The site on this DUF7124 domain-containing protein from Chloroflexota poses a problem of mixed chemistry: a nanobody must cover greasy side chains while accommodating the charges and exposed backbone beside them. All structures and binding effects described here are computed, not measured.

Target sequence: MPDLISFDIDGTLEAGDPPGVIGMDVVRTAQQLGYVVGSCSDRPISSQTRIWNEHSINVDFIVLKQNLSDVMARFEAERDFHVGDSEVDQFFANQAGFQFIAAEADAWRLWLPNIPL

Starting nanobody, the first lead: QVQLQESGGGLVQPGGSLRLSCAASGFTSDFYIDNWVRQAPGEGREWVSSILSGGGGTYYADSVKGRFTIARDNVKNTLYLLMDSLKSDDTAVYYCARLDFPDGSYRDHILSWGQGTQVTVSS

The predicted pose of the binder on its target:
Amino acid sequence: MPDLISFDIDGTLEAGDPPGVIGMDVVRTAQQLGYVVGSCSDRPISSQTRIWNEHSINVDFIVLKQNLSDVMARFEAERDFHVGDSEVDQFFANQAGFQFIAAEADAWRLWLPNIPL
Amino acid sequence: QVQLQESGGGLVQPGGSLRLSCAASGFTSDFYIDNWVRQAPGEGREWVSSILSGGGGTYYADSVKGRFTIARDNVKNTLYLLMDSLKSDDTAVYYCARLDFPDGSYRDHILSWGQGTQVTVSS
Repeated sequence: MPDLISFDIDGTLEAGDPPGVIGMDVVRTAQQLGYVVGSCSDRPISSQTRIWNEHSINVDFIVLKQNLSDVMARFEAERDFHVGDSEVDQFFANQAGFQFIAAEADAWRLWLPNIPL
Repeated sequence: QVQLQESGGGLVQPGGSLRLSCAASGFTSDFYIDNWVRQAPGEGREWVSSILSGGGGTYYADSVKGRFTIARDNVKNTLYLLMDSLKSDDTAVYYCARLDFPDGSYRDHILSWGQGTQVTVSS
């Protein structure tokens, strides 16, 4: 079973407003390496979809933050991660049973196995 | 597996500059992530900077942001760390590390380390 990464957009991804520290190339890389990836944001679904289309990224899911648990029900993932920048991200991740990862420049290392730094 | 060899360390005064190099040879996958990691005496390892292959972005620890620049020359297969405005707190052994994905999956990764190069910043 693949691992799954949910990304907040605003304050987390460079395409967000405010921009975050996670480059869109990190999302492309995760998907290329076999993760299930998508967004979980306060933005309307249409707004999230537009951002992904503008960056030519065909993500596996797009949900609102309150619906993060629907992602876990839909995908049989080995580990479920949510990357976000706020207490709201952490609240919804914990509620849904996701492991929360703070949106920092080195966050990608926390979802890759066997890279303790 | 890739073989990594750092060079360019040395003794420098505060405010000075150094350029570290990491020459890569042997097997390397089409996709990989290059890293600089440092270890000060008596301390754990500290991530410094990363660069994704394939035109990806660059990332820096807050402690070095604005002073250090990571770069890669794909023709020479060489990773660089340009260090400016050096401080005594930058004194450490600097390692390059490459995370390879030979089968294109995060599950089949190889983490390779160089031997390190000493950077000493002292007045």

## Trial 1

What happens with I to A at position 33 (CDR1) and R to Y at position 107 (CDR3) of the nanobody?

Prediction: A large loss, with no reliable binding pose. In the current lead, I33 packs against target W108, while R107 hydrogen-bonds to target M1's backbone and forms a salt bridge with E78. Lost bulk or lost charge could be responsible.

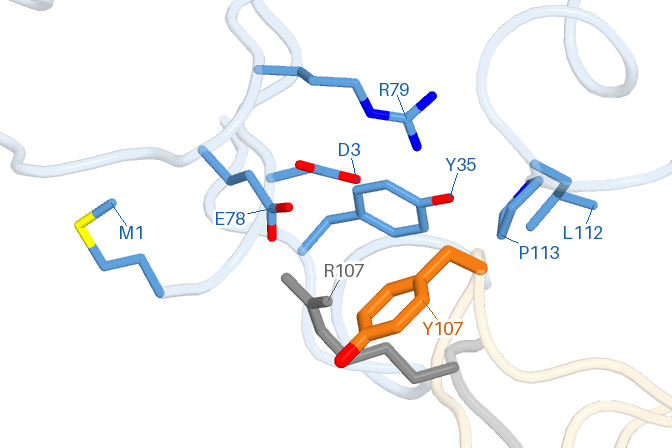
R to Y at position 107, old side chain gray and new orange, with target M1, D3 and E78 in blue. Dashes in these pictures mark polar contacts in a single prediction; some don't hold up in repeat predictions, and the text doesn't count them.

## Trial 2

How does CDR3 take L to I at position 99 with Y to R at position 106?

Prediction: The pair is very harmful, leaving the pose uncertain. L99 normally touches target I115. Y106 hydrogen-bonds to target D3 and lies against L33, G34, Y35 and P113, a surface that flexible, charged arginine may fit poorly.

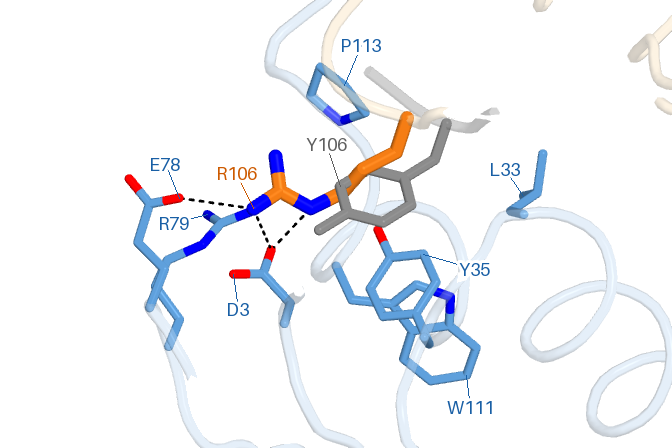
Y to R at position 106, with target D3, L33 and Y35.

## Trial 3

What follows from I to F at position 33 and S to G at position 50 (CDR2)?

Prediction: A large loss, and no dependable complex. Both original residues contact target W108. Phenylalanine may crowd that ring, while glycine removes a supporting side chain.

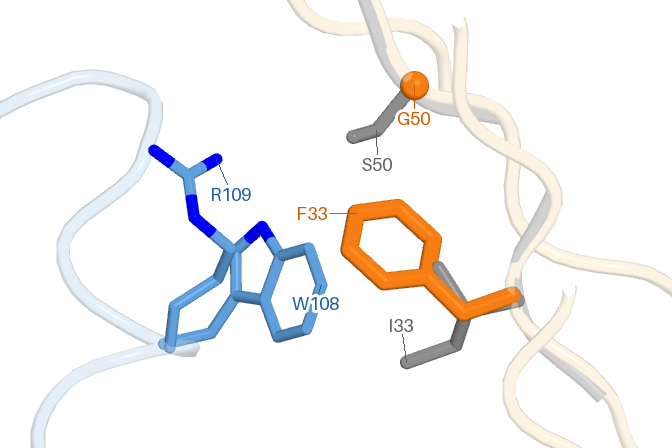
I to F at position 33 and S to G at position 50, with target W108 and R109.

## Trial 4

What does R to W at position 107 do alone?

Prediction: It is very harmful, and the nanobody cannot be placed reliably. A rigid, neutral indole probably cannot mimic arginine's long, charged reach toward target M1 and E78.

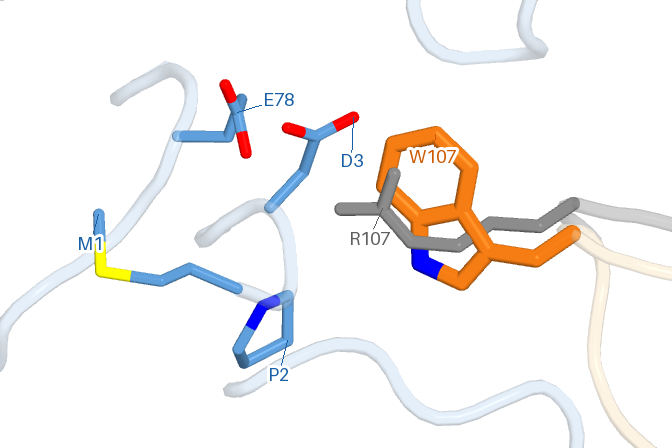
R to W at position 107, with target M1 and E78.

## Trial 5

How do F to Y at position 31 (CDR1) and F to L at position 101 (CDR3) fare?

Prediction: They bring a large loss and an unresolved pose. Both phenylalanines cover target L33, with F31 also reaching target T29 and F101 target L112. The added hydroxyl or the missing ring could disturb this mostly nonpolar patch.

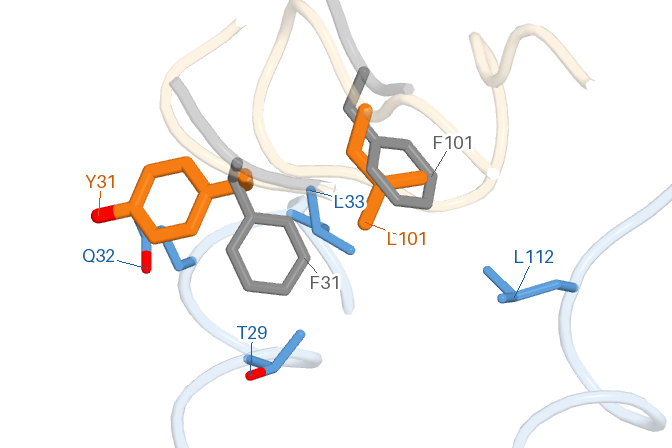
F to Y at position 31 and F to L at position 101, with target T29, L33 and L112.

## Trial 6

What about I to F at position 33 with L to N at position 52 (CDR2)?

Prediction: Very harmful, with no trustworthy pose. I33 rests on target W108, and L52 grazes target D25 and T29. Crowding by phenylalanine would fit trial 3 too, but polar asparagine may contribute.

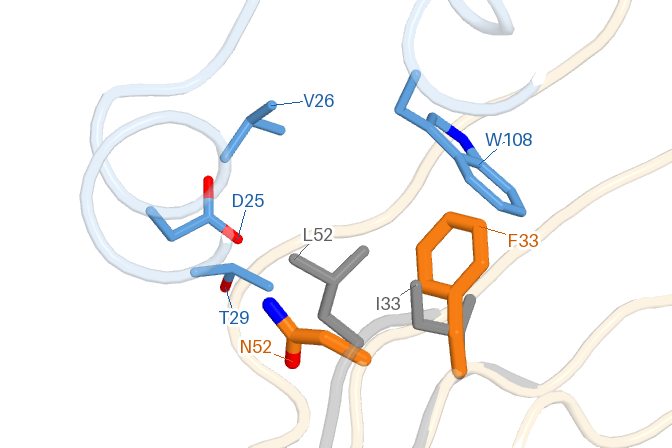
I to F at position 33 and L to N at position 52, with target D25, T29 and W108.

## Trial 7

What is the effect of Y to L at position 106?

Prediction: A large loss, with no settled pose. Leucine is greasy but lacks the ring that meets target L33 and Y35 and any hydroxyl for target D3. Hydrophobicity alone appears insufficient.

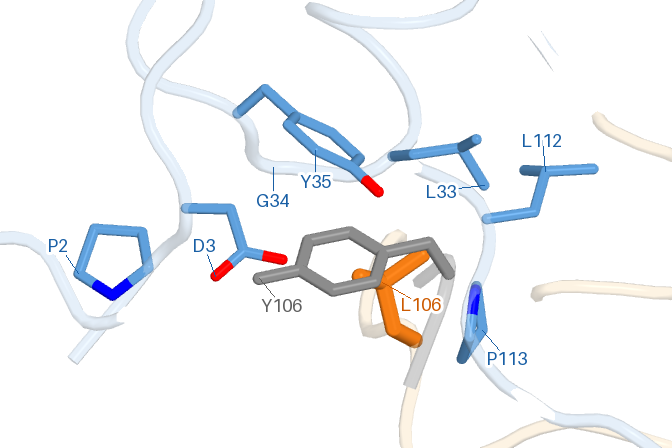
Y to L at position 106, with target D3, L33 and Y35.

## Trial 8

What comes of G to R at position 104 and Y to F at position 106, both in CDR3?

Prediction: They are very harmful, and the pose is uncertain. Phenylalanine keeps the ring but cannot hydrogen-bond to target D3 through its side chain. Arginine adds bulk and charge where glycine brushes target Q32 and L33, so the hydroxyl's role is not isolated.

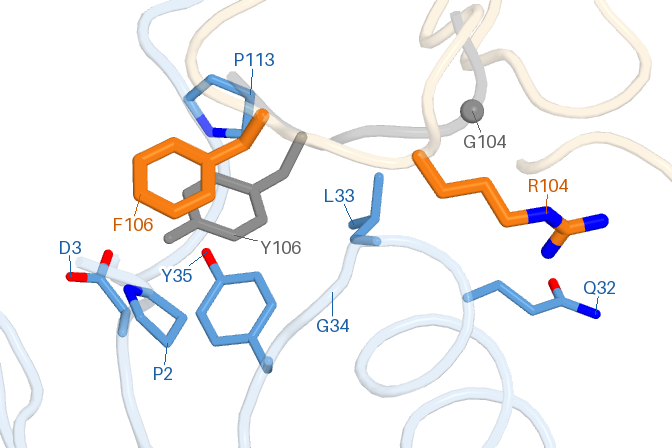
G to R at position 104 and Y to F at position 106, with target D3, Q32 and L33.

## Trial 9

How does Y to L at position 106 fare alongside H to Y at position 109 (CDR3)?

Prediction: A large loss, without a reliable complex. H109 originally leans on target P113. A bigger ring there fails to rescue the leucine mutation, which is harmful alone.

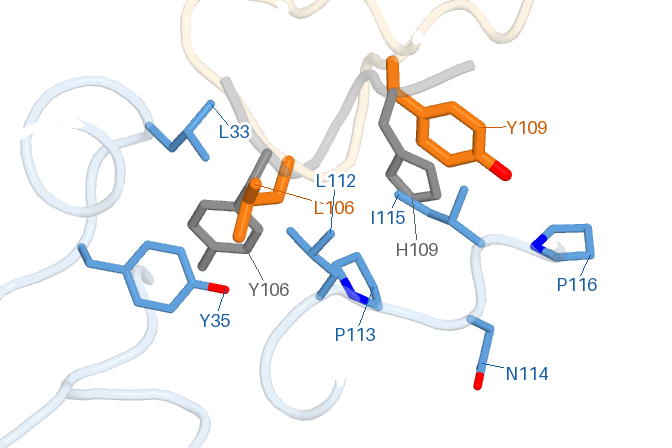
Y to L at position 106 and H to Y at position 109, with target Y35 and P113.

## Trial 10

What happens with G to I at position 54 (CDR2)?

Prediction: A gain, and this becomes the current lead. Glycine has no steady contact, whereas isoleucine lightly touches target D25, T29 and Q32, perhaps covering more of that helix. Elsewhere, binder Y59 gains packing against target G23, and binder F31 loses target T29.

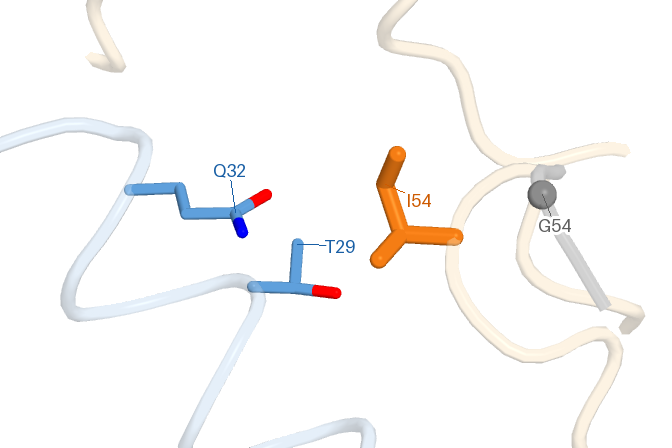
G to I at position 54, with target T29 and Q32.

## Trial 11

What follows from Y to F at position 59 (CDR2) and Y to M at position 106?

Prediction: The combination is very harmful, yielding no dependable pose. In the current lead, Y59 hydrogen-bonds to target D25 and the G23 backbone, and Y106 to target D3's backbone. Both hydroxyls disappear, along with one ring, and any of these could matter.

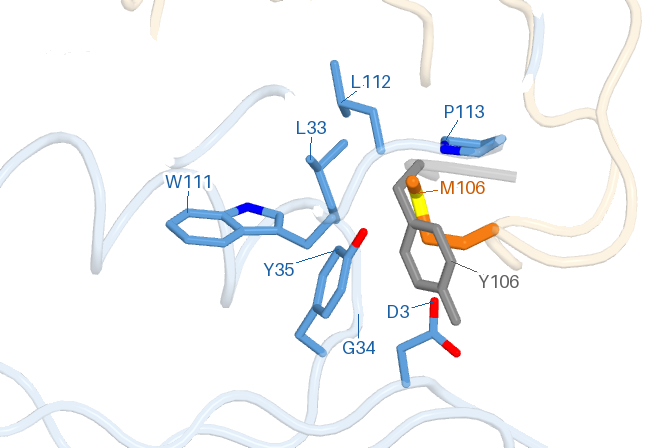
Y to M at position 106, with target D3, L33 and Y35.

## Trial 12

What about L to F at position 52 with R to K at position 107?

Prediction: A large gain, so both join the current lead. L52 contacts target D25 and V26; phenylalanine instead meets T29 and W108, and binder S50 and Y59 also gain contact with that tryptophan. Lysine keeps the hydrogen bond to target M1 but drops the E78 salt bridge, and binder G57 loses its bond to target D25. Better burial of W108 may outweigh these losses, though neither mutation is tested alone.

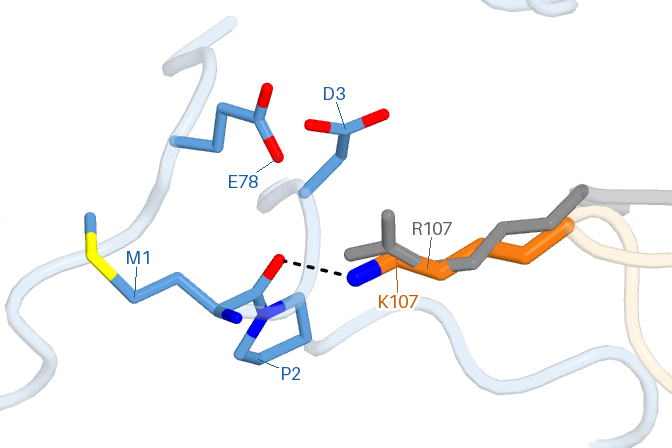
R to K at position 107, with target M1 and E78.

## Trial 13

What does Y to V at position 106 do?

Prediction: It is very harmful. Valine retains the backbone-to-backbone hydrogen bond with target L33 and packing against L33, Y35 and P113. It loses all contact with target D3 and G34, suggesting that tyrosine's reach and polar tip matter.

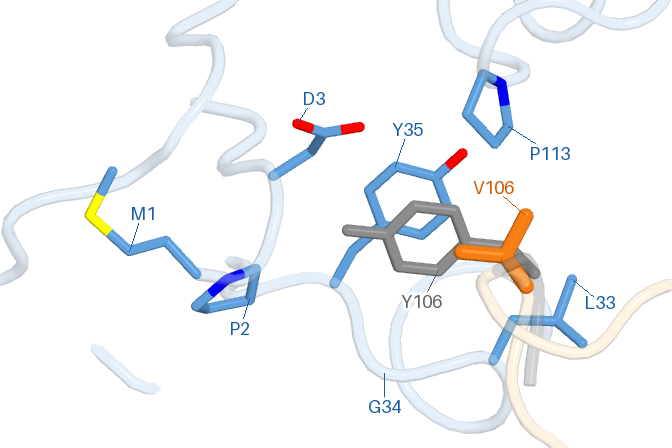
Y to V at position 106, with target D3, L33 and G34.

## Trial 14

How does S to R at position 50 fare?

Prediction: A large loss, with the pose unresolved. Small serine sits against target W108. Arginine may be too long for that space, or be repelled by nearby target R109.

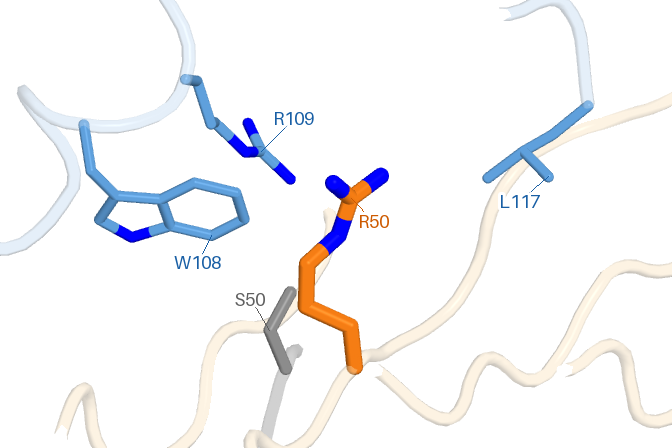
S to R at position 50, with target W108 and R109.

## Trial 15

What comes of F to N at position 52 and H to M at position 109?

Prediction: They are very harmful, and no reliable pose emerges. F52 covers target T29 and W108, while H109 meets target P113 and I115. Asparagine plausibly offers too little nonpolar surface, but methionine may share the blame.

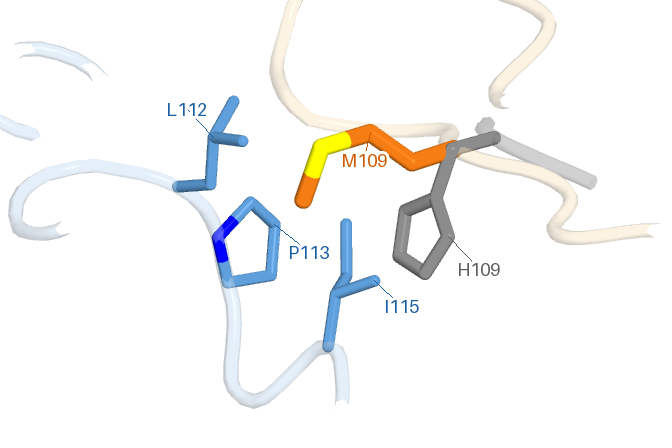
H to M at position 109, with target P113 and I115.

## Trial 16

What is the effect of F to I at position 31?

Prediction: It is helpful and enters the current lead. Isoleucine keeps target L33 but gives up T29, which binder I54 now packs against. Binder F52 gains target V26, while binder S50 loses target W108. The smaller side chain may let neighboring loops settle differently.

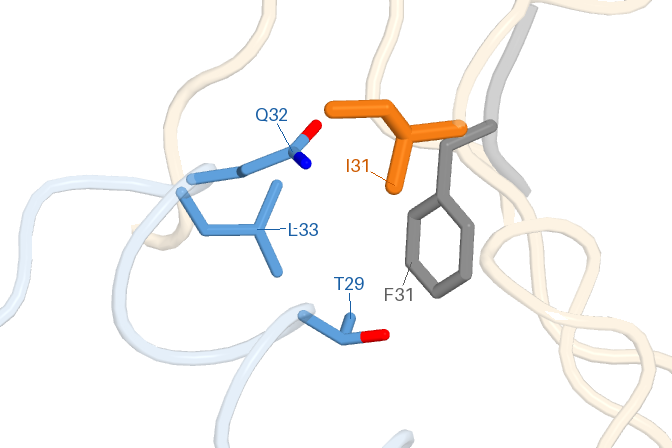
F to I at position 31, with target T29 and L33.

## Trial 17

What happens with G to Y at position 104?

Prediction: It is harmless but brings no clear gain, so the current lead keeps glycine. Both residues only skim target Q32 and L33, with tyrosine also brushing G34. The ring probably buries little surface.

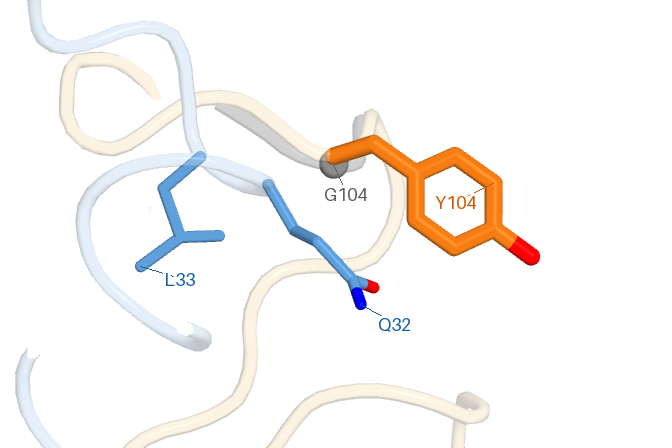
G to Y at position 104, with target Q32 and L33.

## What this target wants

The best design carries I31, F52, I54 and K107, a large predicted gain over the start, with a confidently modelled interface.

Final sequence: QVQLQESGGGLVQPGGSLRLSCAASGFTSDIYIDNWVRQAPGEGREWVSSIFSIGGGTYYADSVKGRFTIARDNVKNTLYLLMDSLKSDDTAVYYCARLDFPDGSYKDHILSWGQGTQVTVSS

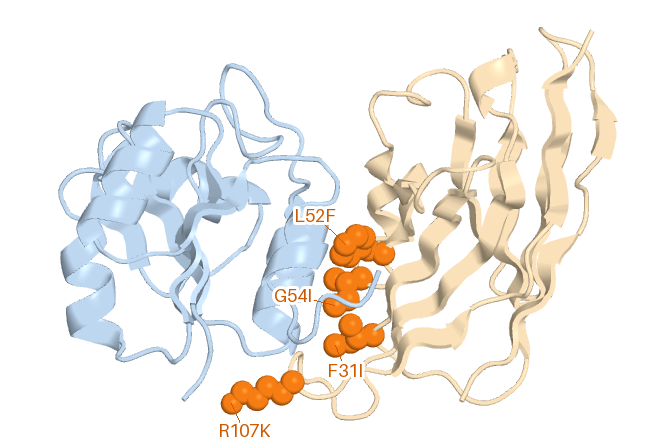
The final complex, target pale blue and nanobody pale orange, with mutated side chains as orange spheres.

In CDR3, the predictions favor tyrosine at position 106, linking target D3 to the surface around L33 and Y35, and a flexible, positive hydrogen-bond donor at 107 for target M1's backbone. The salt bridge to target E78 appears dispensable.

Elsewhere they favor nonpolar coverage: binder I31 and F101 on target L33, binder I54 on target T29 and Q32, binder Y59 on target V26, and binder I33 and F52 on target W108.

They argue against replacing Y106, or placing tryptophan at 107 or arginine at 50. Alanine or phenylalanine at binder position 33 and asparagine at 52 also look risky, although that evidence comes only from paired mutations.